# Fitting a minibinder to a cupin surface

The binder covers a patch of strands and neighbouring loops, including the C-terminal stretch, on a cupin domain-containing protein from Alphaproteobacteria.

Target sequence: MKISRIAGGLIFCLTLVSSPAQANHSYPPLSVLLSSSVSTIGQNISYPVGPAKITAAIVTMQPGQKTGWHKHEVPLFAYIMEGQLSVDYGSVGVKIYHAGDSFIEAFSTEHNGENTGREIVRIMAVFAGSQNIPNTIMEK

Starting binder, 71 residues: NLQELVKKFLAAKDPEEKLEILQQMKNEFIDMMDEIMRENPGGEEQDQADTMMEMMMMPFQDMKDEIERQL

The two are predicted to dock like this:
């Protein structure tokens, strides 16, 4: 009974590891998406003071949809899962992000995202925040 | 208050008037969320207001864009 449970677990692990589809893709154990101490517009970022609060969310935008002007006072990691995102950083200009891109969003600088493509945009957004600081501040 | 602004918004016909009321609705919403967050630092009410701010950002922009297309 105990030997069959161990053998079953081991066989399951071996079948997952030795799958022909996995082996054929040459997938490295670690692929660094982003390692940065600056935002996408070159600002130094800082972790907020106080008790930590991580917020992870999926942002979905239809073609032509805009976020509106807003800013973040906490670091925001963004990963474009699908589609093409255009972000207006005011005087800095516009940056375009494609599926597979990672960036640290502008810090303390207002920006406006838009889905300028024809497909849905999906963004994994991770705020490295604090219990005492809002993740997003909308422009009035 | 926000309830009265919503009634005015629904009644308005002129797109320029609707945009003005919409901006007032947005300002009132932001002020309400900011007050909740200030009064409840580190609490559930702060998290809920933070989430609501995120959720309403695009709807306010969508309404603005739709009305602006009528100008």
């Amino acid at each position: 009974m105990k030997i069959s449970r161990i053998a079953g677990g081991l066989i399951f692990c071996l079948t997952l590891v030795s799958s022909p589809a996995q082996a054929n893709h040459s997938y490295p154990p670690l692929s660094v998406l982003l390692s940065s101490s600056v935002s996408t517009i070159g600002q130094n970022i800082s972790y907020p003071v106080g008790p930590a609060k991580i917020t992870a969310a999926i942002v979905t935008m239809q073609p032509g949809q805009k976020t509106g002007w807003h800013k973040h006072e906490v670091p925001l990691f963004a990963y474009i899962m699908e589609g093409q995102l255009s972000v207006d950083y005011g005087s800095v200009g516009v940056k375009i992000y494609h599926a597979g891109d990672s960036f640290i969003e502008a810090f303390s600088t207002e920006h406006n995202g838009e889905n300028t493509g024809r497909e849905i945009v999906r963004i994994m957004a991770v705020f490295a925040g604090s219990q005492n600081i809002p993740n997003t501040i909308m422009e009035k | 208050n926000l309830q009265e602004l919503v009634k005015k918004f629904l009644a308005a016909k002129d797109p320029e008037e609707k945009l003005e009321i919409l901006q007032q609705m947005k300002n009132e919403f932001i002020d309400m969320m900011d007050e909740i967050m200030r009064e409840n630092p580190g609490g559930e009410e702060q998290d809920q207001a933070d989430t609501m701010m995120e959720m309403m950002m695009m709807p306010f922009q969508d309404m603005k864009d739709e009305i602006e297309r009528q100008l």

All structures and effects of swaps are computed, not measured. Each mutant is built on the running best, initially the starting binder, and compared with it. Swaps always refer to binder residues.

## 1. D47L/D65E

On helix 3, D47 forms a salt bridge with target K53, and D65 grazes target K66. True or false: D47L/D65E boosts predicted affinity?

Result: False; predicted affinity falls sharply. The binder cannot be placed reliably, so its contacts are unknown. Removing the charge opposite K53 may contribute.

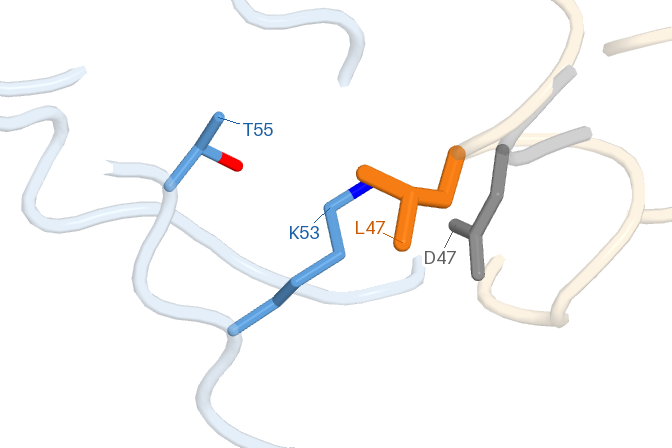
D47L laid onto the earlier pose near target K53 and T55, with the old side chain gray, the new orange and target residues blue. In every panel, a dashed line is a polar contact in that particular model; some don't hold up in repeat predictions, and the text doesn't count them.

## 2. E54F

E54, on helix 3, touches and hydrogen-bonds to target T136. Tighter or looser binding after E54F?

Result: Tighter, by prediction, and this becomes the running best. F54 keeps touching T136 and reaches target V59, suggesting that this strand surface suits a nonpolar ring.

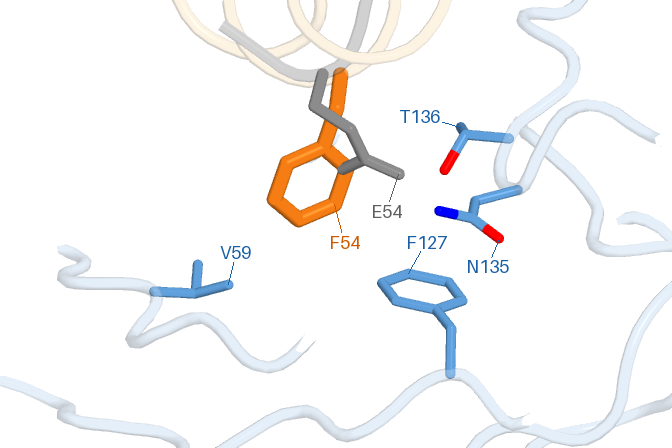
E54F with target V59, F127, N135 and T136.

## 3. F29Y/M53F

F29 on helix 2 and M53 on helix 3 both rest against target M138. How does F29Y/M53F alter recognition?

Result: Predicted recognition worsens greatly. Both replacements still touch M138, but binder F54 loses target T136. Extra bulk from either swap may disturb the fit.

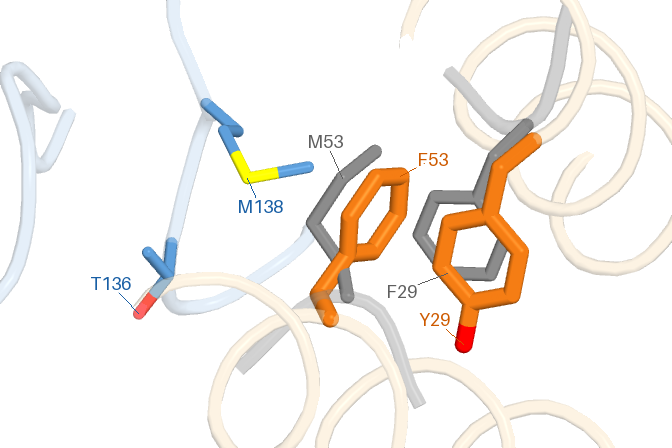
F29Y/M53F with target T136 and M138.

## 4. G42T/D50L

Loop residue G42 shares a backbone hydrogen bond with target Q131. D50, on helix 3, pairs with target K53, touches P134 and hydrogen-bonds to N135. Does G42T/D50L affect binding?

Result: It seems to: predicted binding weakens severely, and no dependable pose emerges. Leucine cannot supply aspartate's polar bonds, and threonine may strain the loop; either could be responsible.

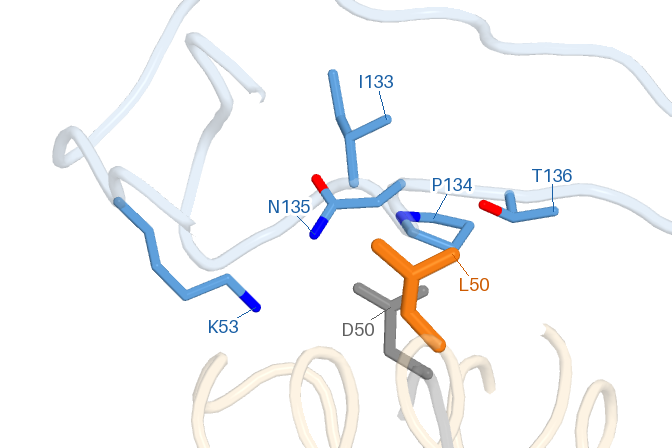
D50L laid onto the earlier pose near target K53, P134 and N135.

## 5. N27F

N27, on helix 2, lies against target K140. What verdict would you give N27F?

Result: Unfavourable; predicted binding goes down. F27 still meets K140, so the contacts do not explain the decline.

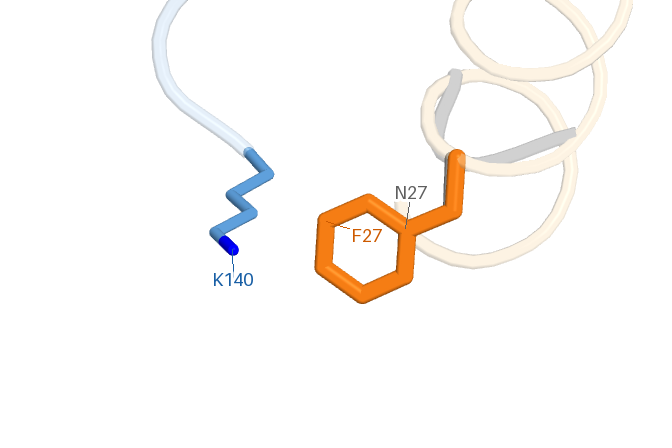
N27F with target K140.

## 6. M58I/D62S

On helix 3, M58 touches target M61 and T67, while D62 hydrogen-bonds to target Q65. True or false: M58I/D62S raises predicted affinity?

Result: True, predicted affinity rises, and both swaps join the running best. I58 keeps methionine's partners and adds Q65, which S62 only brushes. Binder F54 gains target F127, and binder Q61 regains target T67. The helix may sit more snugly, though neither swap can be credited alone.

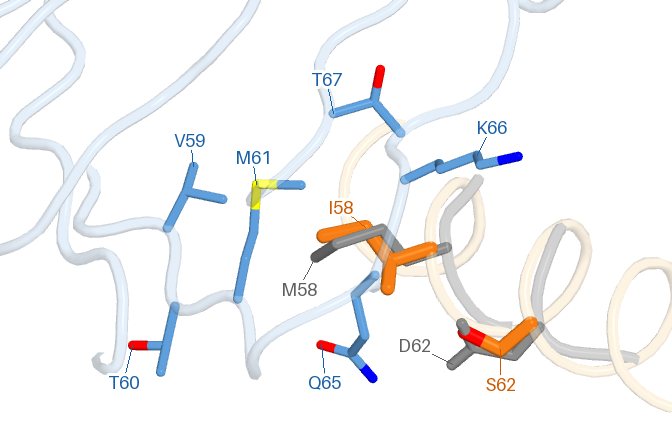
M58I/D62S with target M61, Q65 and T67.

## 7. K26R/I58V

K26, on helix 2, touches target M138 and hydrogen-bonds to E139's backbone. I58 contacts target M61, Q65 and T67. Tighter or looser after K26R/I58V?

Result: Looser, as modelled. R26 preserves lysine's contacts, but V58 loses M61 and binder F29 loses M138. Valine may be too short here.

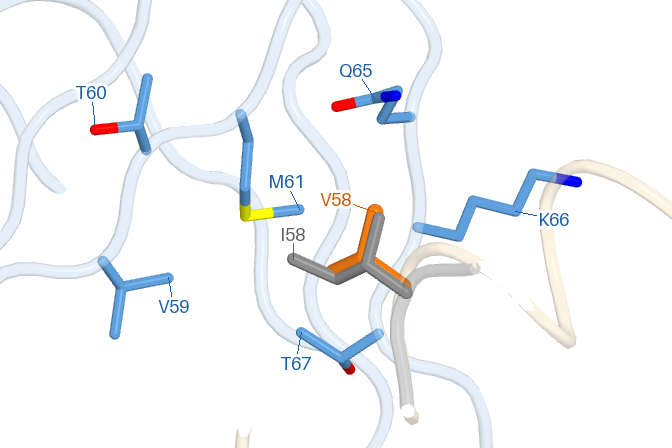
I58V with target M61, Q65 and T67.

## 8. D50T

D50 engages target K53, P134 and N135. How does D50T alter recognition?

Result: Predicted recognition deteriorates sharply. T50 merely skims N135, without the salt bridge or hydrogen bonds. Threonine apparently lacks the charge and reach to link the target's strand and loop.

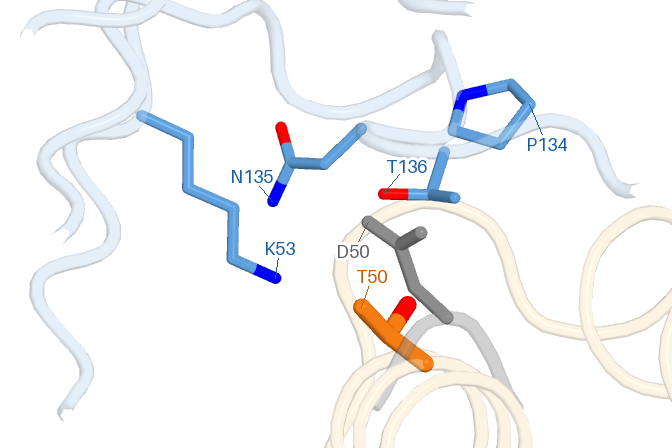
D50T with target K53, P134 and N135.

## 9. F54E/Q61S

F54 sits against target V59, F127 and T136. Q61, further along helix 3, covers target K66, T67 and G68. Does F54E/Q61S affect binding?

Result: It seems to: predicted binding is much weaker. E54 retains only T136 and S61 only K66, each with a hydrogen bond. Lost packing probably outweighs these bonds and a new salt bridge from binder D65 to K66.

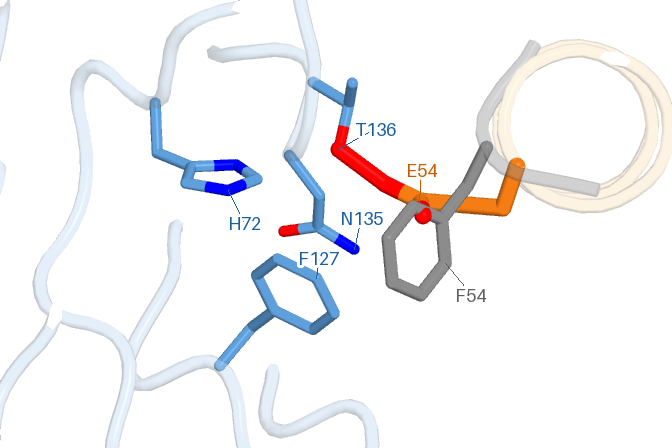
F54E near target H72, F127 and T136, with the old binder laid onto the new pose.

## 10. M57P/Q61A

M57, within helix 3, contacts target H70, T136 and M138; Q61 lies along target K66 to G68. What is your verdict on M57P/Q61A?

Result: Strongly unfavourable for predicted binding. P57 keeps only M138, and A61 only K66. Both cover less surface, and proline, lacking a backbone amide hydrogen, may distort the helix.

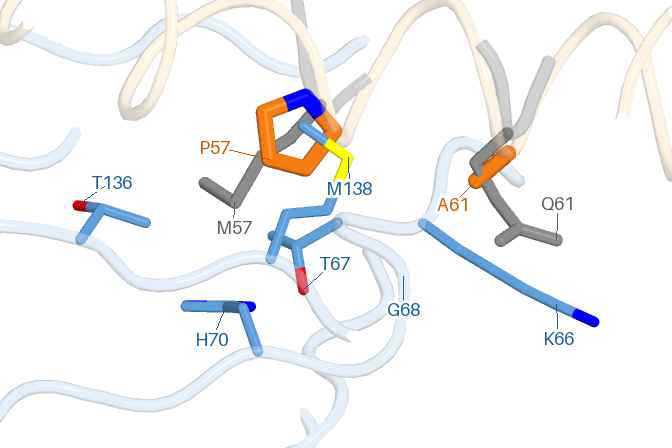
M57P/Q61A with target K66, T67, G68, H70, T136 and M138.

## 11. K26Y/D50A

K26 meets target M138 and E139, while D50 engages target K53, P134 and N135. True or false: K26Y/D50A boosts predicted affinity?

Result: False; predicted affinity drops steeply. Y26 keeps lysine's contacts, whereas A50 has no lasting partner. Given D50T, losing aspartate is the likelier cause.

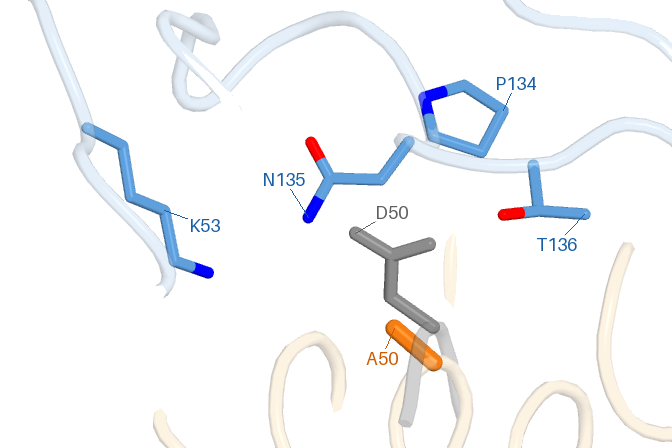
D50A with target K53, P134 and N135.

## 12. M32E/F54E

M32, on helix 2, has no consistent target contact; F54 touches target V59, F127 and T136. Tighter or looser after M32E/F54E?

Result: Looser, by prediction. E54 touches F127 and hydrogen-bonds to T136 but loses V59, and binder D50 loses a hydrogen bond to target N135. A carboxylate probably suits this largely nonpolar patch poorly.

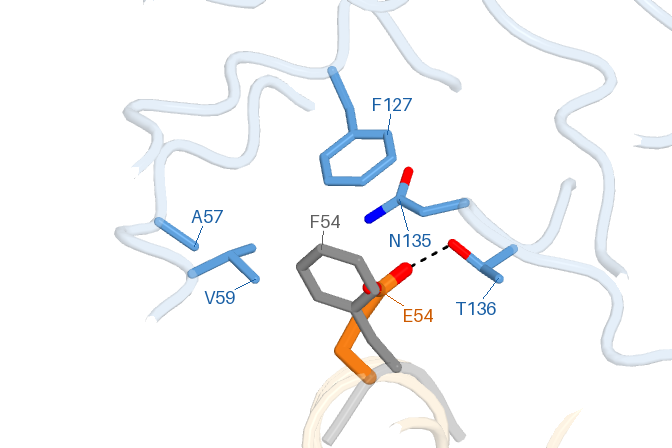
F54E with target V59, F127 and T136.

## 13. Q61R

Q61 rests on the target's loop at K66, T67 and G68. How does Q61R alter recognition?

Result: Predicted recognition worsens. R61 loses T67 and puts positive charge near K66. Repulsion may contribute, even though binder D65 gains a salt bridge to that lysine.

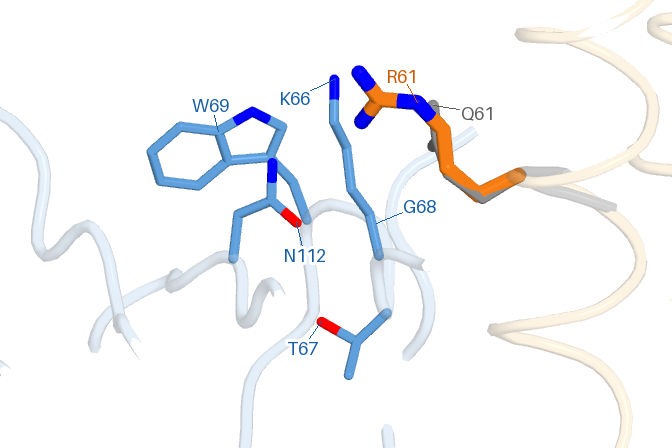
Q61R with target K66, T67 and G68.

## 14. D50N

D50 pairs with target K53, touches P134 and hydrogen-bonds to N135's backbone and side chain. Does D50N affect binding?

Result: It seems to: predicted binding weakens. N50 still touches N135 and bonds to its backbone, but the other interactions disappear. Keeping aspartate's shape may explain why it costs less than threonine, while the remaining loss points to charge.

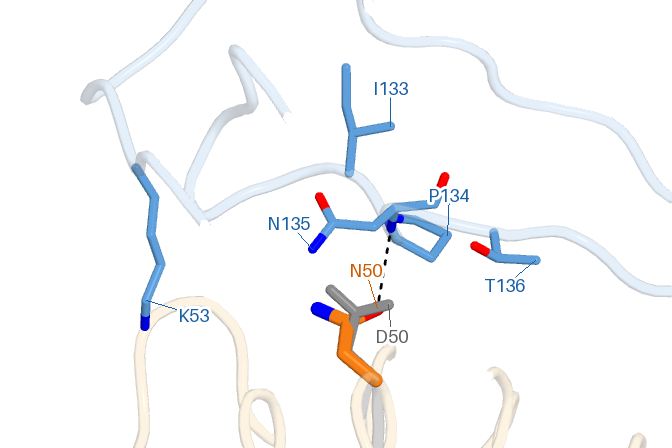
D50N with target K53, P134 and N135.

## 15. K26E/D47W

K26 contacts target M138 and E139, and D47 pairs with target K53. What verdict would you give K26E/D47W?

Result: Unfavourable; predicted binding falls greatly. E26 loses the E139 bond and scarcely reaches M138. W47 leans on K53, which loses its salt bridges to binder positions 47 and 50. Both changes could plausibly hurt.

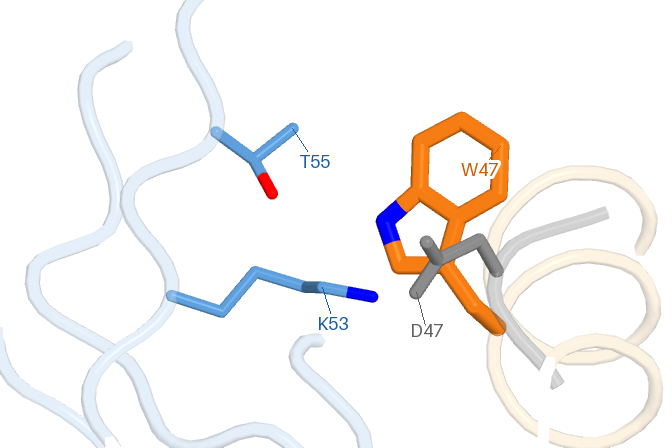
D47W with target K53 and T55.

## 16. Q46A/M57L

On helix 3, Q46 hydrogen-bonds to target Q131's backbone, and M57 touches target H70, T136 and M138. True or false: Q46A/M57L raises predicted affinity?

Result: True, predicted affinity goes up, making this the running best. A46 gives up Q131, but L57 keeps methionine's partners and adds target T67. Binder M53, F54 and F60 gain target T136, H72 and M138, respectively. Closer central packing may explain the gain, though the swaps are not tested separately.

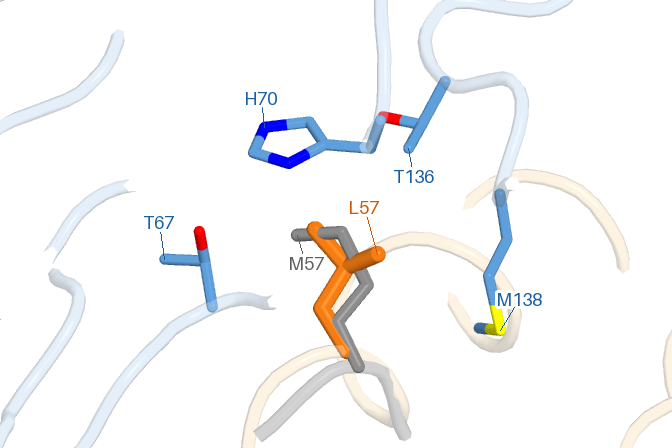
M57L with target T67, H70, T136 and M138.

## 17. N40Y/F54A

Loop residue N40 has no regular target partner; F54 contacts target V59, H72, F127 and T136. Tighter or looser after N40Y/F54A?

Result: Looser, as computed. Y40 finds no partner either, A54 only grazes T136, and binder L57 loses target T67. Removing the ring probably leaves the patch underfilled.

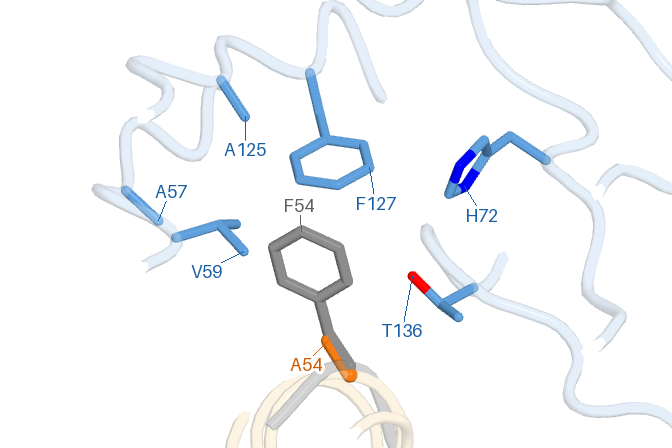
F54A with target V59, H72, F127 and T136.

## The overall best

Mutant 16 is the overall best, carrying Q46A/E54F/M57L/M58I/D62S. It is predicted to bind far better than the start, with a confidently modelled interface.

Final sequence: NLQELVKKFLAAKDPEEKLEILQQMKNEFIDMMDEIMRENPGGEEADQADTMMFMMLIPFQSMKDEIERQL

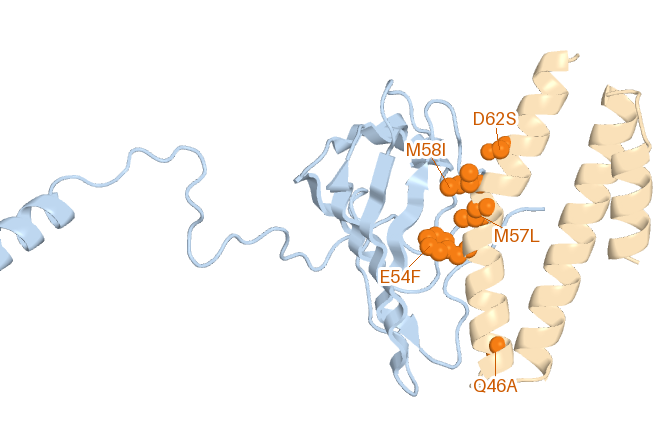
The final complex, with the target pale blue, the binder pale orange and side chains that differ from the start as orange spheres.

## What this target wants

The predictions favour a nonpolar centre on binder helix 3: an aromatic ring at 54 against target V59, H72 and F127, leucine at 57 between the target's loops, and isoleucine at 58 reaching target M61. Only phenylalanine's gain is isolated; the other two arrive alongside A46 and S62.

Around this centre, they favour aspartate at binder position 50 for target K53 and N135, probably another at 47, and neutral glutamine at 61 along target K66 to G68. The best design also keeps binder K26, F29 and M53 around target M138.

They disfavour every tested replacement of binder D50, as well as arginine at 61 and phenylalanine at 27. Paired swaps also suggest avoiding a small or acidic residue at 54, proline at 57, a shorter side chain at 58 or 61, and extra bulk at 29 and 53.